# Nanobody mutations at the interface with a nucleoside diphosphate kinase regulator

The target was the nucleoside diphosphate kinase regulator from Candidatus Anammoximicrobium sp.

Target sequence: MSSVNEHNILVSSVDYGRLDMLLRDEVASGITPRDRILALRVRLQQAQVMEPSELPDDVITMNSTIRLRDLDSDELEVYSLMYPAFANGFKNCISVLAPLGTAILGHRAGDLIDWTMPSGCLRLKVEDVAYQPERVGEDLT

Starting nanobody, numbered sequentially along the chain: QVQLQESGGGLVQAGGSLRLSCAASGSLDDEDVMTWYRQAPGKQREWVATMVFPALLRYASSVEGRFTLSRDNAKNTVYLQMNSLKPEDTAVYYCNLRRRTDEYWGQGTQVTVSS

Structure prediction before any mutation:
């Protein structure tokens, strides 16, 4: 029996629009590798798009801060998911175009994420969403 | 269980400054999320600013440039420095602590800005 319902991610209509615009700009610039652009585009095509006020408060959104548990080491790591322009220069900020950023976008607390990165294969659990702009009513429009 | 107490509110003329404090009854965790909200009479509660440790500070557009968050770990206290105050800033200000899935609220402190 296959359970594939957790492959769909949740994305706010505001984030979807901004991420679509980001992808168009990255294609035009020619700087970002095409596989990174494609990976994020595929994730967005799988998204259930929701109004920010309707989004559950445990969904990983753009500018969210999340805790990820590495299931092999049992270490807890904290990241903020950012647009590329804001990811540089800060510890624990990760670009949505980076492999981990693309992998976690739109997941919910409790979700399990397995993925391969250059340093190995990671098995991660979304422990919680420590900060979500939509939860606090941050003006994102 | 964490207890929060706001202080530093009061009456101030437009253009003045106030510093609000939110003191926690125990140590602040590096992953804690401290948020200030405000609510004016007859209006919905409005987000003001959030501190996500270690370094993320976020401000509502209506206060950006005028309000500043800071913290003193020795006193387990987060501060909201409010400068260039306007009558529109008049409200009860609440601090909120989110620690993983737990959420704690203070009782609020009144800020009144006269013209």
């Amino acid at each position: 029996m296959s359970s594939v319902n957790e492959h769909n991610i949740l994305v706010s209509s505001v984030d979807y629009g901004r991420l679509d615009m980001l992808l168009r700009d990255e294609v035009a610039s020619g700087i970002t590798p095409r596989d990174r652009i494609l990976a994020l585009r595929v994730r967005l095509q799988q998204a259930q798009v929701m109004e920010p006020s309707e989004l559950p408060d445990d969904v990983i959104t753009m500018n969210s801060t999340i805790r990820l548990r590495d299931l092999d080491s049992d270490e807890l790591e904290v990241y903020s998911l950012m647009y590329p322009a804001f990811a540089n220069g800060f510890k624990n900020c990760i670009s949505v175009l980076a492999p981990l950023g693309t992998a976690i976008l739109g997941h919910r607390a409790g979700d399990l994420i397995d993925w391969t990165m250059p340093s190995g294969c990671l098995r991660l659990k979304v422990e919680d969403v420590a900060y979500q702009p939509e939860r606090v009513g941050e003006d994102l429009t | 269980q964490v207890q929060l107490q706001e202080s530093g509110g009061g009456l101030v003329q437009a253009g003045g400054s106030l510093r609000l404090s939110c003191a926690a009854s125990g140590s602040l965790d590096d992953e804690d999320v401290m948020t200030w909200y405000r609510q004016a009479p007859g209006k919905q509660r409005e987000w003001v600013a959030t501190m996500v440790f270690p370094a993320l500070l976020r401000y509502a557009s209506s206060v950006e440039g005028r309000f500043t968050l800071s913290r003193d770990n020795a006193k387990n206290t987060v501060y909201l420095q409010m400068n260039s105050l306007k009558p529109e800033d008049t409200a009860v200000y609440y601090c909120n602590l989110r620690r993983r899935t737990d959420e704690y609220w203070g009782q609020g402190t009144q800020v009144t800005v006269s013209s």

All structures and binding effects described here were predicted by computation, and none was measured.

## The three binding loops

In step 1, applying T50V+V52T to the starting nanobody, the first reference, greatly weakened predicted binding. In CDR2, T50 had packed against target Y131, while V52 had grazed target T65 and Y131. The mutations kept roughly the same side-chain shapes but moved a hydroxyl from one position to the other. The variant could not be placed reliably, which may reflect sensitivity to where polar groups sit around the tyrosine ring.

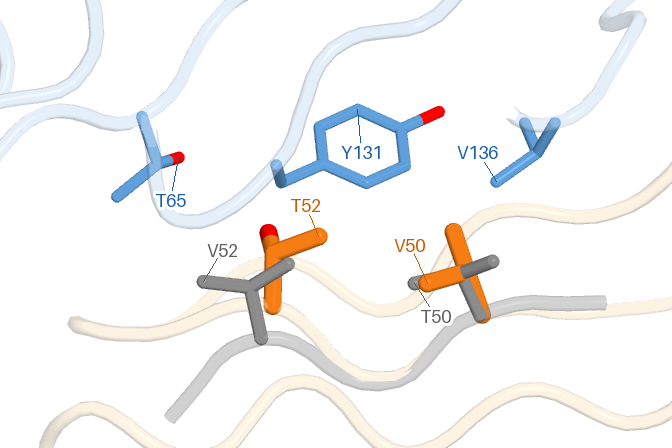
T50V+V52T overlaid on the reference pose near target T65, Y131 and V136, with old side chains gray, new ones orange and target residues blue. Only one of the repeated predictions is pictured each time, with dashes for its possible hydrogen bonds; the description keeps to bonds found in a majority of the models.

Step 2 introduced L56Y+R98H, and the computed outcome was a steep decline. Binder L56 had lightly touched target T65 and S80, and R98 in CDR3 had lain against target R135 despite their shared positive charge. Arginines can stack their flat guanidinium groups, so a shorter histidine may have lost useful packing, although no dependable pose emerged to show this.

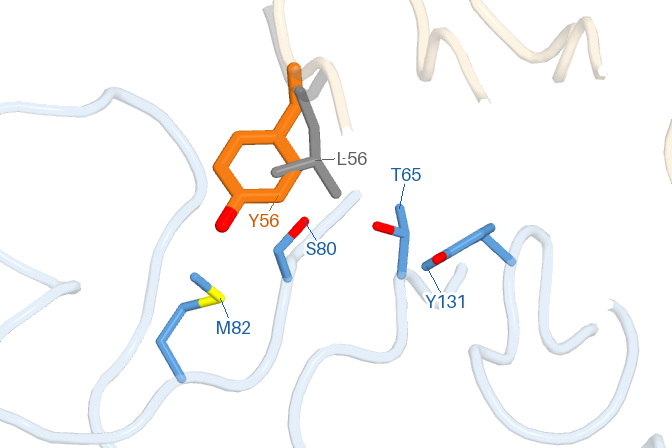
L56Y overlaid on the reference pose near target T65, S80, M82 and Y131.

With V33S+R100I in step 3, predicted binding stayed about where it was. Binder S33 replaced valine's packing on target A130 with a hydrogen bond to that residue's backbone, and binder D32 gained a backbone hydrogen bond to target R67. Binder I100 lost arginine's salt bridge to target E127 and only brushed E127 and D128. Gains and losses may have cancelled, and the reference was kept.

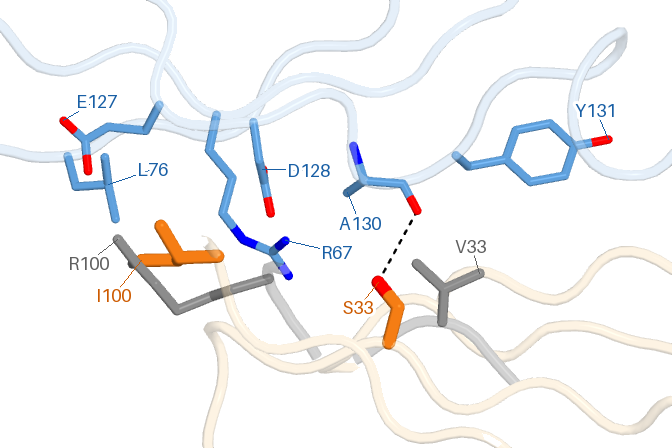
V33S+R100I with target R67, E127, D128 and A130.

When P54F+R58N was applied in step 4, modelled binding weakened. Binder P54 had made no steady contact, whereas R58 had rested on target Y131. Asparagine offers much less surface to an aromatic ring, and losing proline may have loosened CDR2, but the variant's pose was too uncertain to support either explanation.

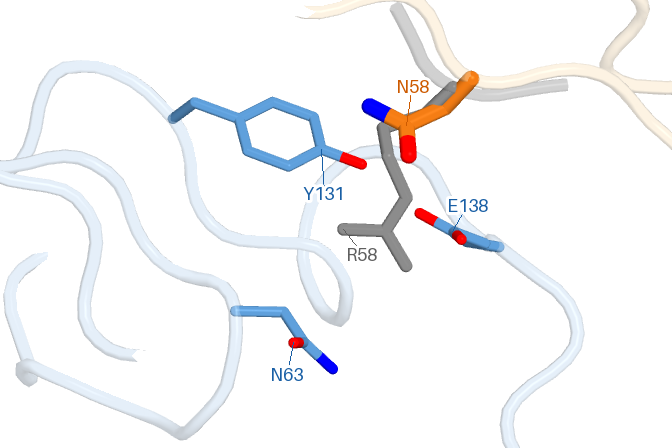
R58N with target N63, Y131 and E138.

## CDR1 position 31 and CDR3 position 98

Step 5 brought in E31F+E103Q, and the predicted result was a decline. Binder E31 had formed a backbone hydrogen bond to target R67, while E103 had no regular partner. The variant lacked a reliable pose, so the contacts did not reveal which mutation mattered.

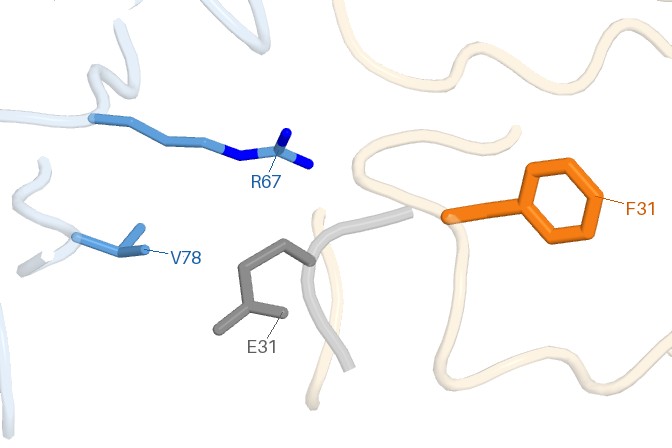
E31F overlaid on the reference pose near target R67 and V78.

For R98Y+T101P in step 6, computed binding got worse. Binder T101 had no steady contact, so the packing of R98 on target R135 was the only one directly at stake. No convincing pose was found. Tyrosine may have been a poor substitute, or proline may have constrained CDR3 unfavorably.

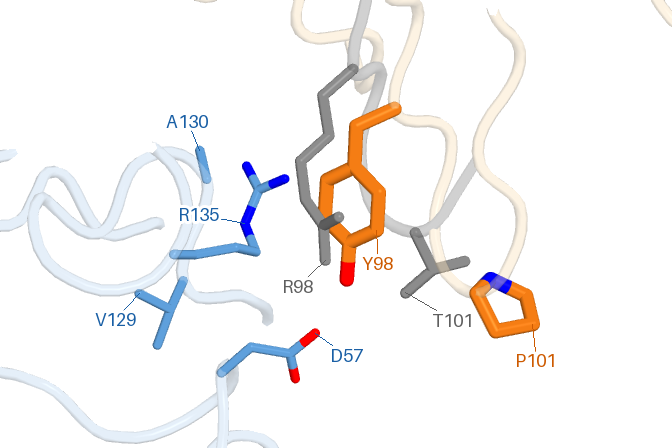
R98Y+T101P with target D57, V129, A130 and R135.

Applying E31Y+R98L in step 7 sharply weakened predicted binding. The pair altered the binder residues that had met target R67 and R135, and the variant's position on the target was left uncertain. Leucine removed the like-charge pairing with R135, but any relief from repulsion was apparently outweighed.

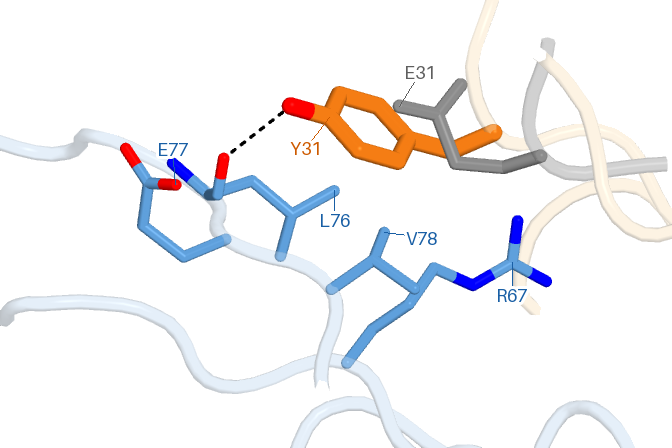
E31Y with target R67, L76, E77 and V78.

In step 8 the binder received V52I+R98L, and the modelled outcome was a large decline. Isoleucine enlarged a side chain that had skimmed target T65 and Y131, but no trustworthy pose showed its new contacts. Histidine, tyrosine and leucine at binder position 98 had now all accompanied losses. This suggested a preference for arginine, although it was never replaced alone.

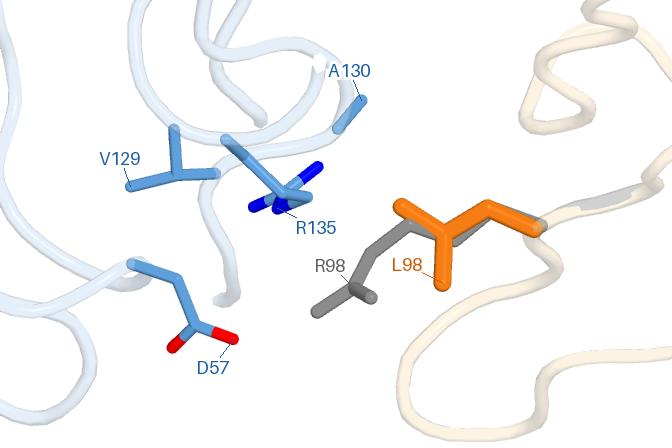
R98L overlaid on the reference pose near target D57, V129, A130 and R135.

## The surface around target T65 and Y131

With T35F+V52G in step 9, predicted binding got much worse. Binder T35 had no steady target contact, and a bulky ring there could have crowded its neighbors. Glycine removed the side chain beside target T65 and Y131 and may have made CDR2 more flexible. The complex could not be modelled with confidence.

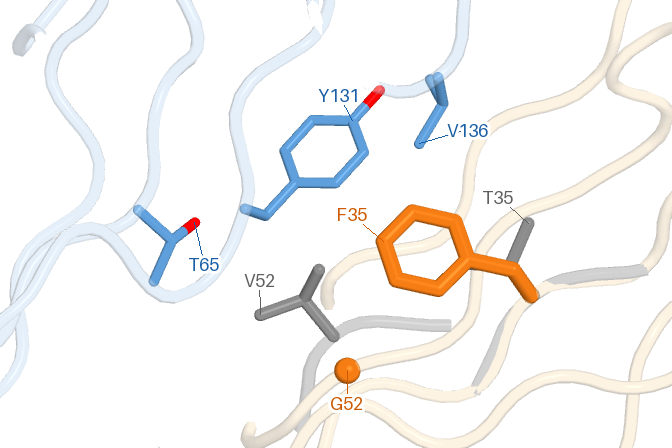
T35F+V52G overlaid on the reference pose near target T65, Y131 and V136.

When T50H+L56Y was applied in step 10, computed binding weakened greatly. Rings replaced binder T50, which had packed on target Y131, and L56, which had lain at the edge of target T65 and S80. No reliable pose resulted. Both replacements of T50 had accompanied large losses, consistent with a need for a small polar residue, though neither was isolated. The starting design remained the reference.

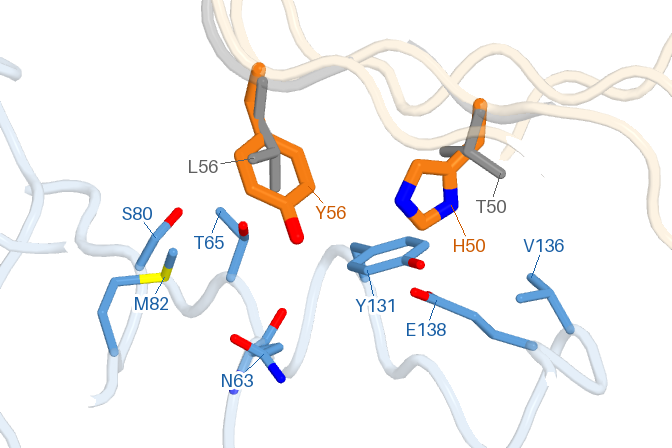
T50H+L56Y overlaid on the reference pose near target T65, S80, Y131 and V136.

## The loops around target R67, D57 and D58

Step 11 introduced D29S+T101R, and the predicted outcome was an improvement. Neither binder position made steady target contact before or after, so the contacts did not explain the gain. The pair made the binder's net charge more positive, which might suit the acidic target. Both mutations were carried forward in the new reference.

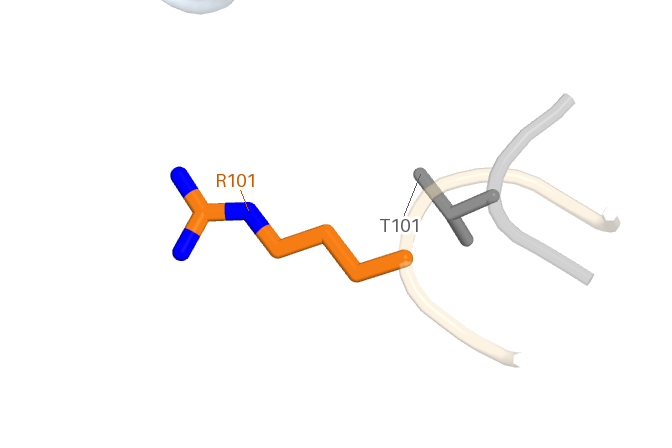
T101R, with no target residue close enough to be drawn.

For E31V+F53M in step 12, modelled binding got worse. In the reference, binder E31 and F53 each only brushed target R67. V31 formed a backbone hydrogen bond to it, and M53 kept a slight touch, so these contacts did not account for the loss. Removing a negative charge near the arginine may have contributed, as it may have with E31F and E31Y.

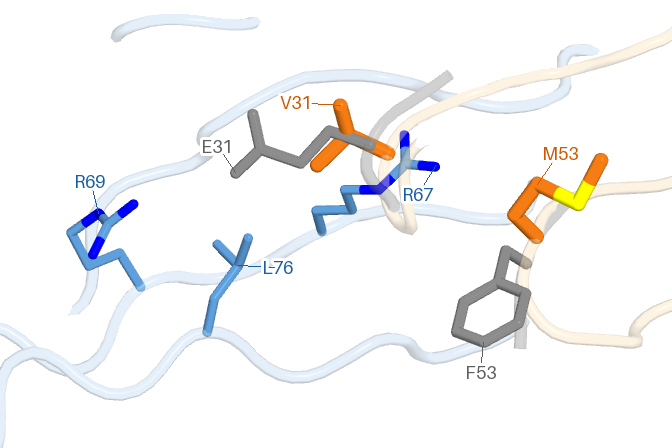
E31V+F53M with target R67, R69 and L76.

Applying V52I+E103D in step 13 strengthened predicted binding. Binder V52 had packed on target A130 in the reference, while I52 reached T65, A130 and Y131. Binder L56 lost its packing on target T65, and position 103, previously without a steady contact, now placed an aspartate near the like-charged target D57. Fuller packing by isoleucine was the more plausible benefit, though the pair was not separated. The variant became the reference, and its gain cast further suspicion on R98L in step 8.

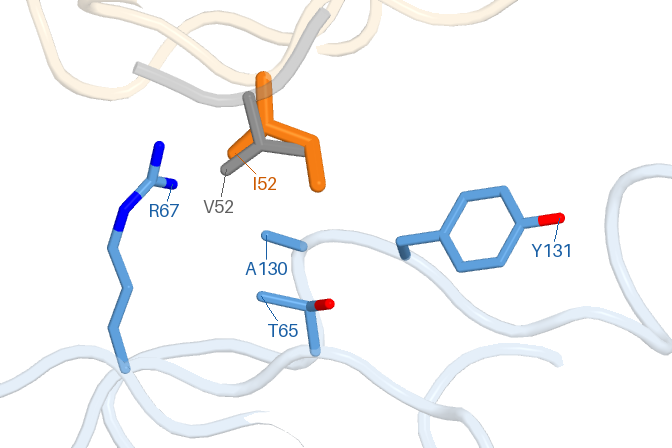
V52I with target T65, R67, A130 and Y131.

In step 14 the binder received F53N+D102V, and the computed outcome was a large improvement. Binder F53 had made a backbone hydrogen bond to target R67, whereas N53 had no steady contact, and position 102 had none in either form. The contacts therefore offered no explanation, and an effect on loop shape was only a possibility. Both mutations entered the reference.

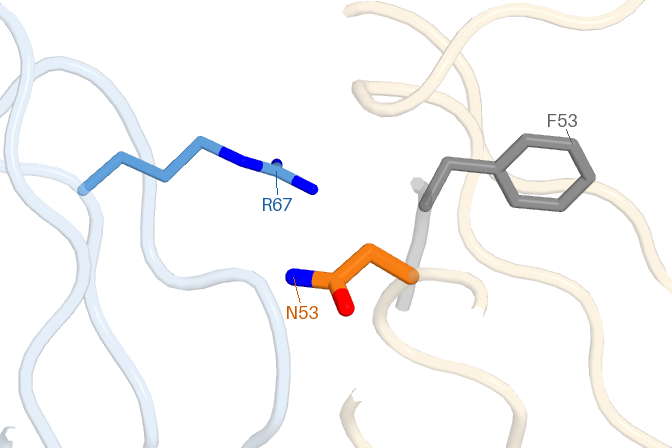
F53N with target R67.

With E31P+R101Y in step 15, predicted binding got worse. Binder R101 had by now come to pack on target D58 and A109 and form a salt bridge with D58. Y101 kept that packing, reached target D128 and hydrogen-bonded to the backbone of target V129, but lost the salt bridge. Binder P31 retained the backbone hydrogen bond to target R67.

Elsewhere, binder N96 gained a hydrogen bond to target R135, and binder D103 left target D57 for a salt bridge with R135, while framework Y37 lost its packing on target V136. The new polar contacts apparently did not repay what was lost, and the reference stood.

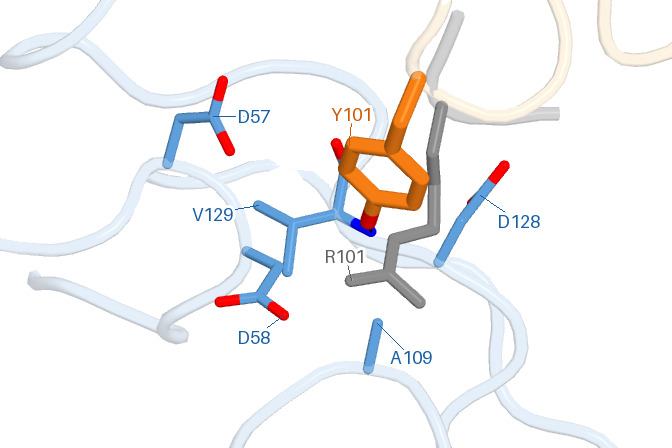
R101Y with target D57, D58, A109, D128 and V129.

When D30Y+I52T was applied in step 16, modelled binding weakened greatly. Binder Y30 kept the backbone hydrogen bond to target R67 and added packing on R67 and L76. Binder P54 gained contact with target V78, and binder D103 moved clear of target D57. However, I52 had packed on target T65 and Y131 and made a backbone hydrogen bond to R67, whereas T52 only grazed T65, A130 and Y131. The smaller, more polar side chain was the likely cause, in line with the losses that accompanied threonine and glycine there earlier.

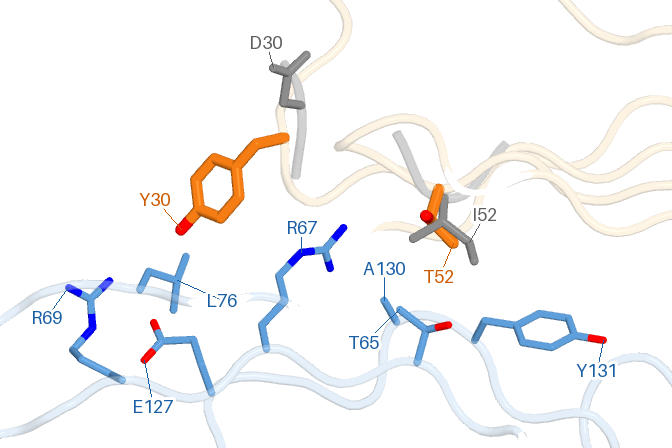
D30Y+I52T with target T65, R67, L76, A130 and Y131.

## The interface as a whole

The best design came from step 14 and carried D29S+V52I+F53N+T101R+D102V+E103D. It was predicted to bind far better than the start, with a confidently modelled interface.

Final sequence: QVQLQESGGGLVQAGGSLRLSCAASGSLSDEDVMTWYRQAPGKQREWVATMINPALLRYASSVEGRFTLSRDNAKNTVYLQMNSLKPEDTAVYYCNLRRRRVDYWGQGTQVTVSS

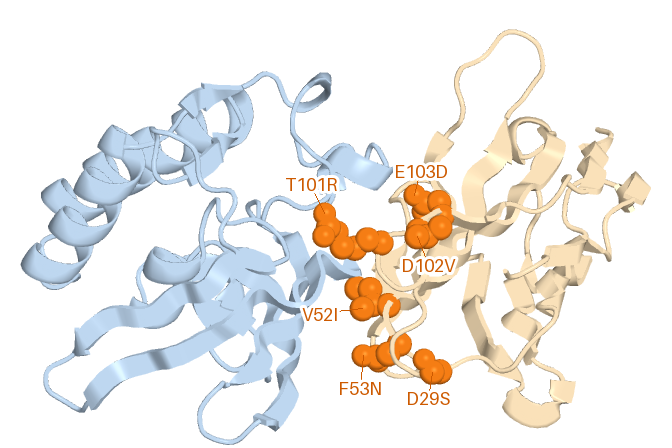
The final complex, with the target pale blue, the binder pale orange and side chains that differ from the start as orange spheres.

The predictions favored a binder that covered target Y131 and its neighbors. Binder W47, T50, I52 and R58 all packed on that tyrosine, V33 met target A130, and the framework aromatics Y37 and W47 covered target V136. The preferred side chains appeared to be a small threonine at 50, a branched hydrophobic isoleucine at 52 and a long arginine at 58, which also bonded to the backbone of target N63 and paired with target E138.

Around this patch, the models favored backbone hydrogen bonds from binder D30 and E31 to target R67, and arginines at binder positions 98 and 101 that formed salt bridges with target D57 and D58, respectively. Because all mutations came in pairs, these individual preferences remained inferences. On that basis, the predictions argued against a small or polar residue at binder position 52, replacing T50 or any of the three arginines, and exchanging the acidic residues at 30 and 31 for aromatic or nonpolar ones, even where the exchange added contacts.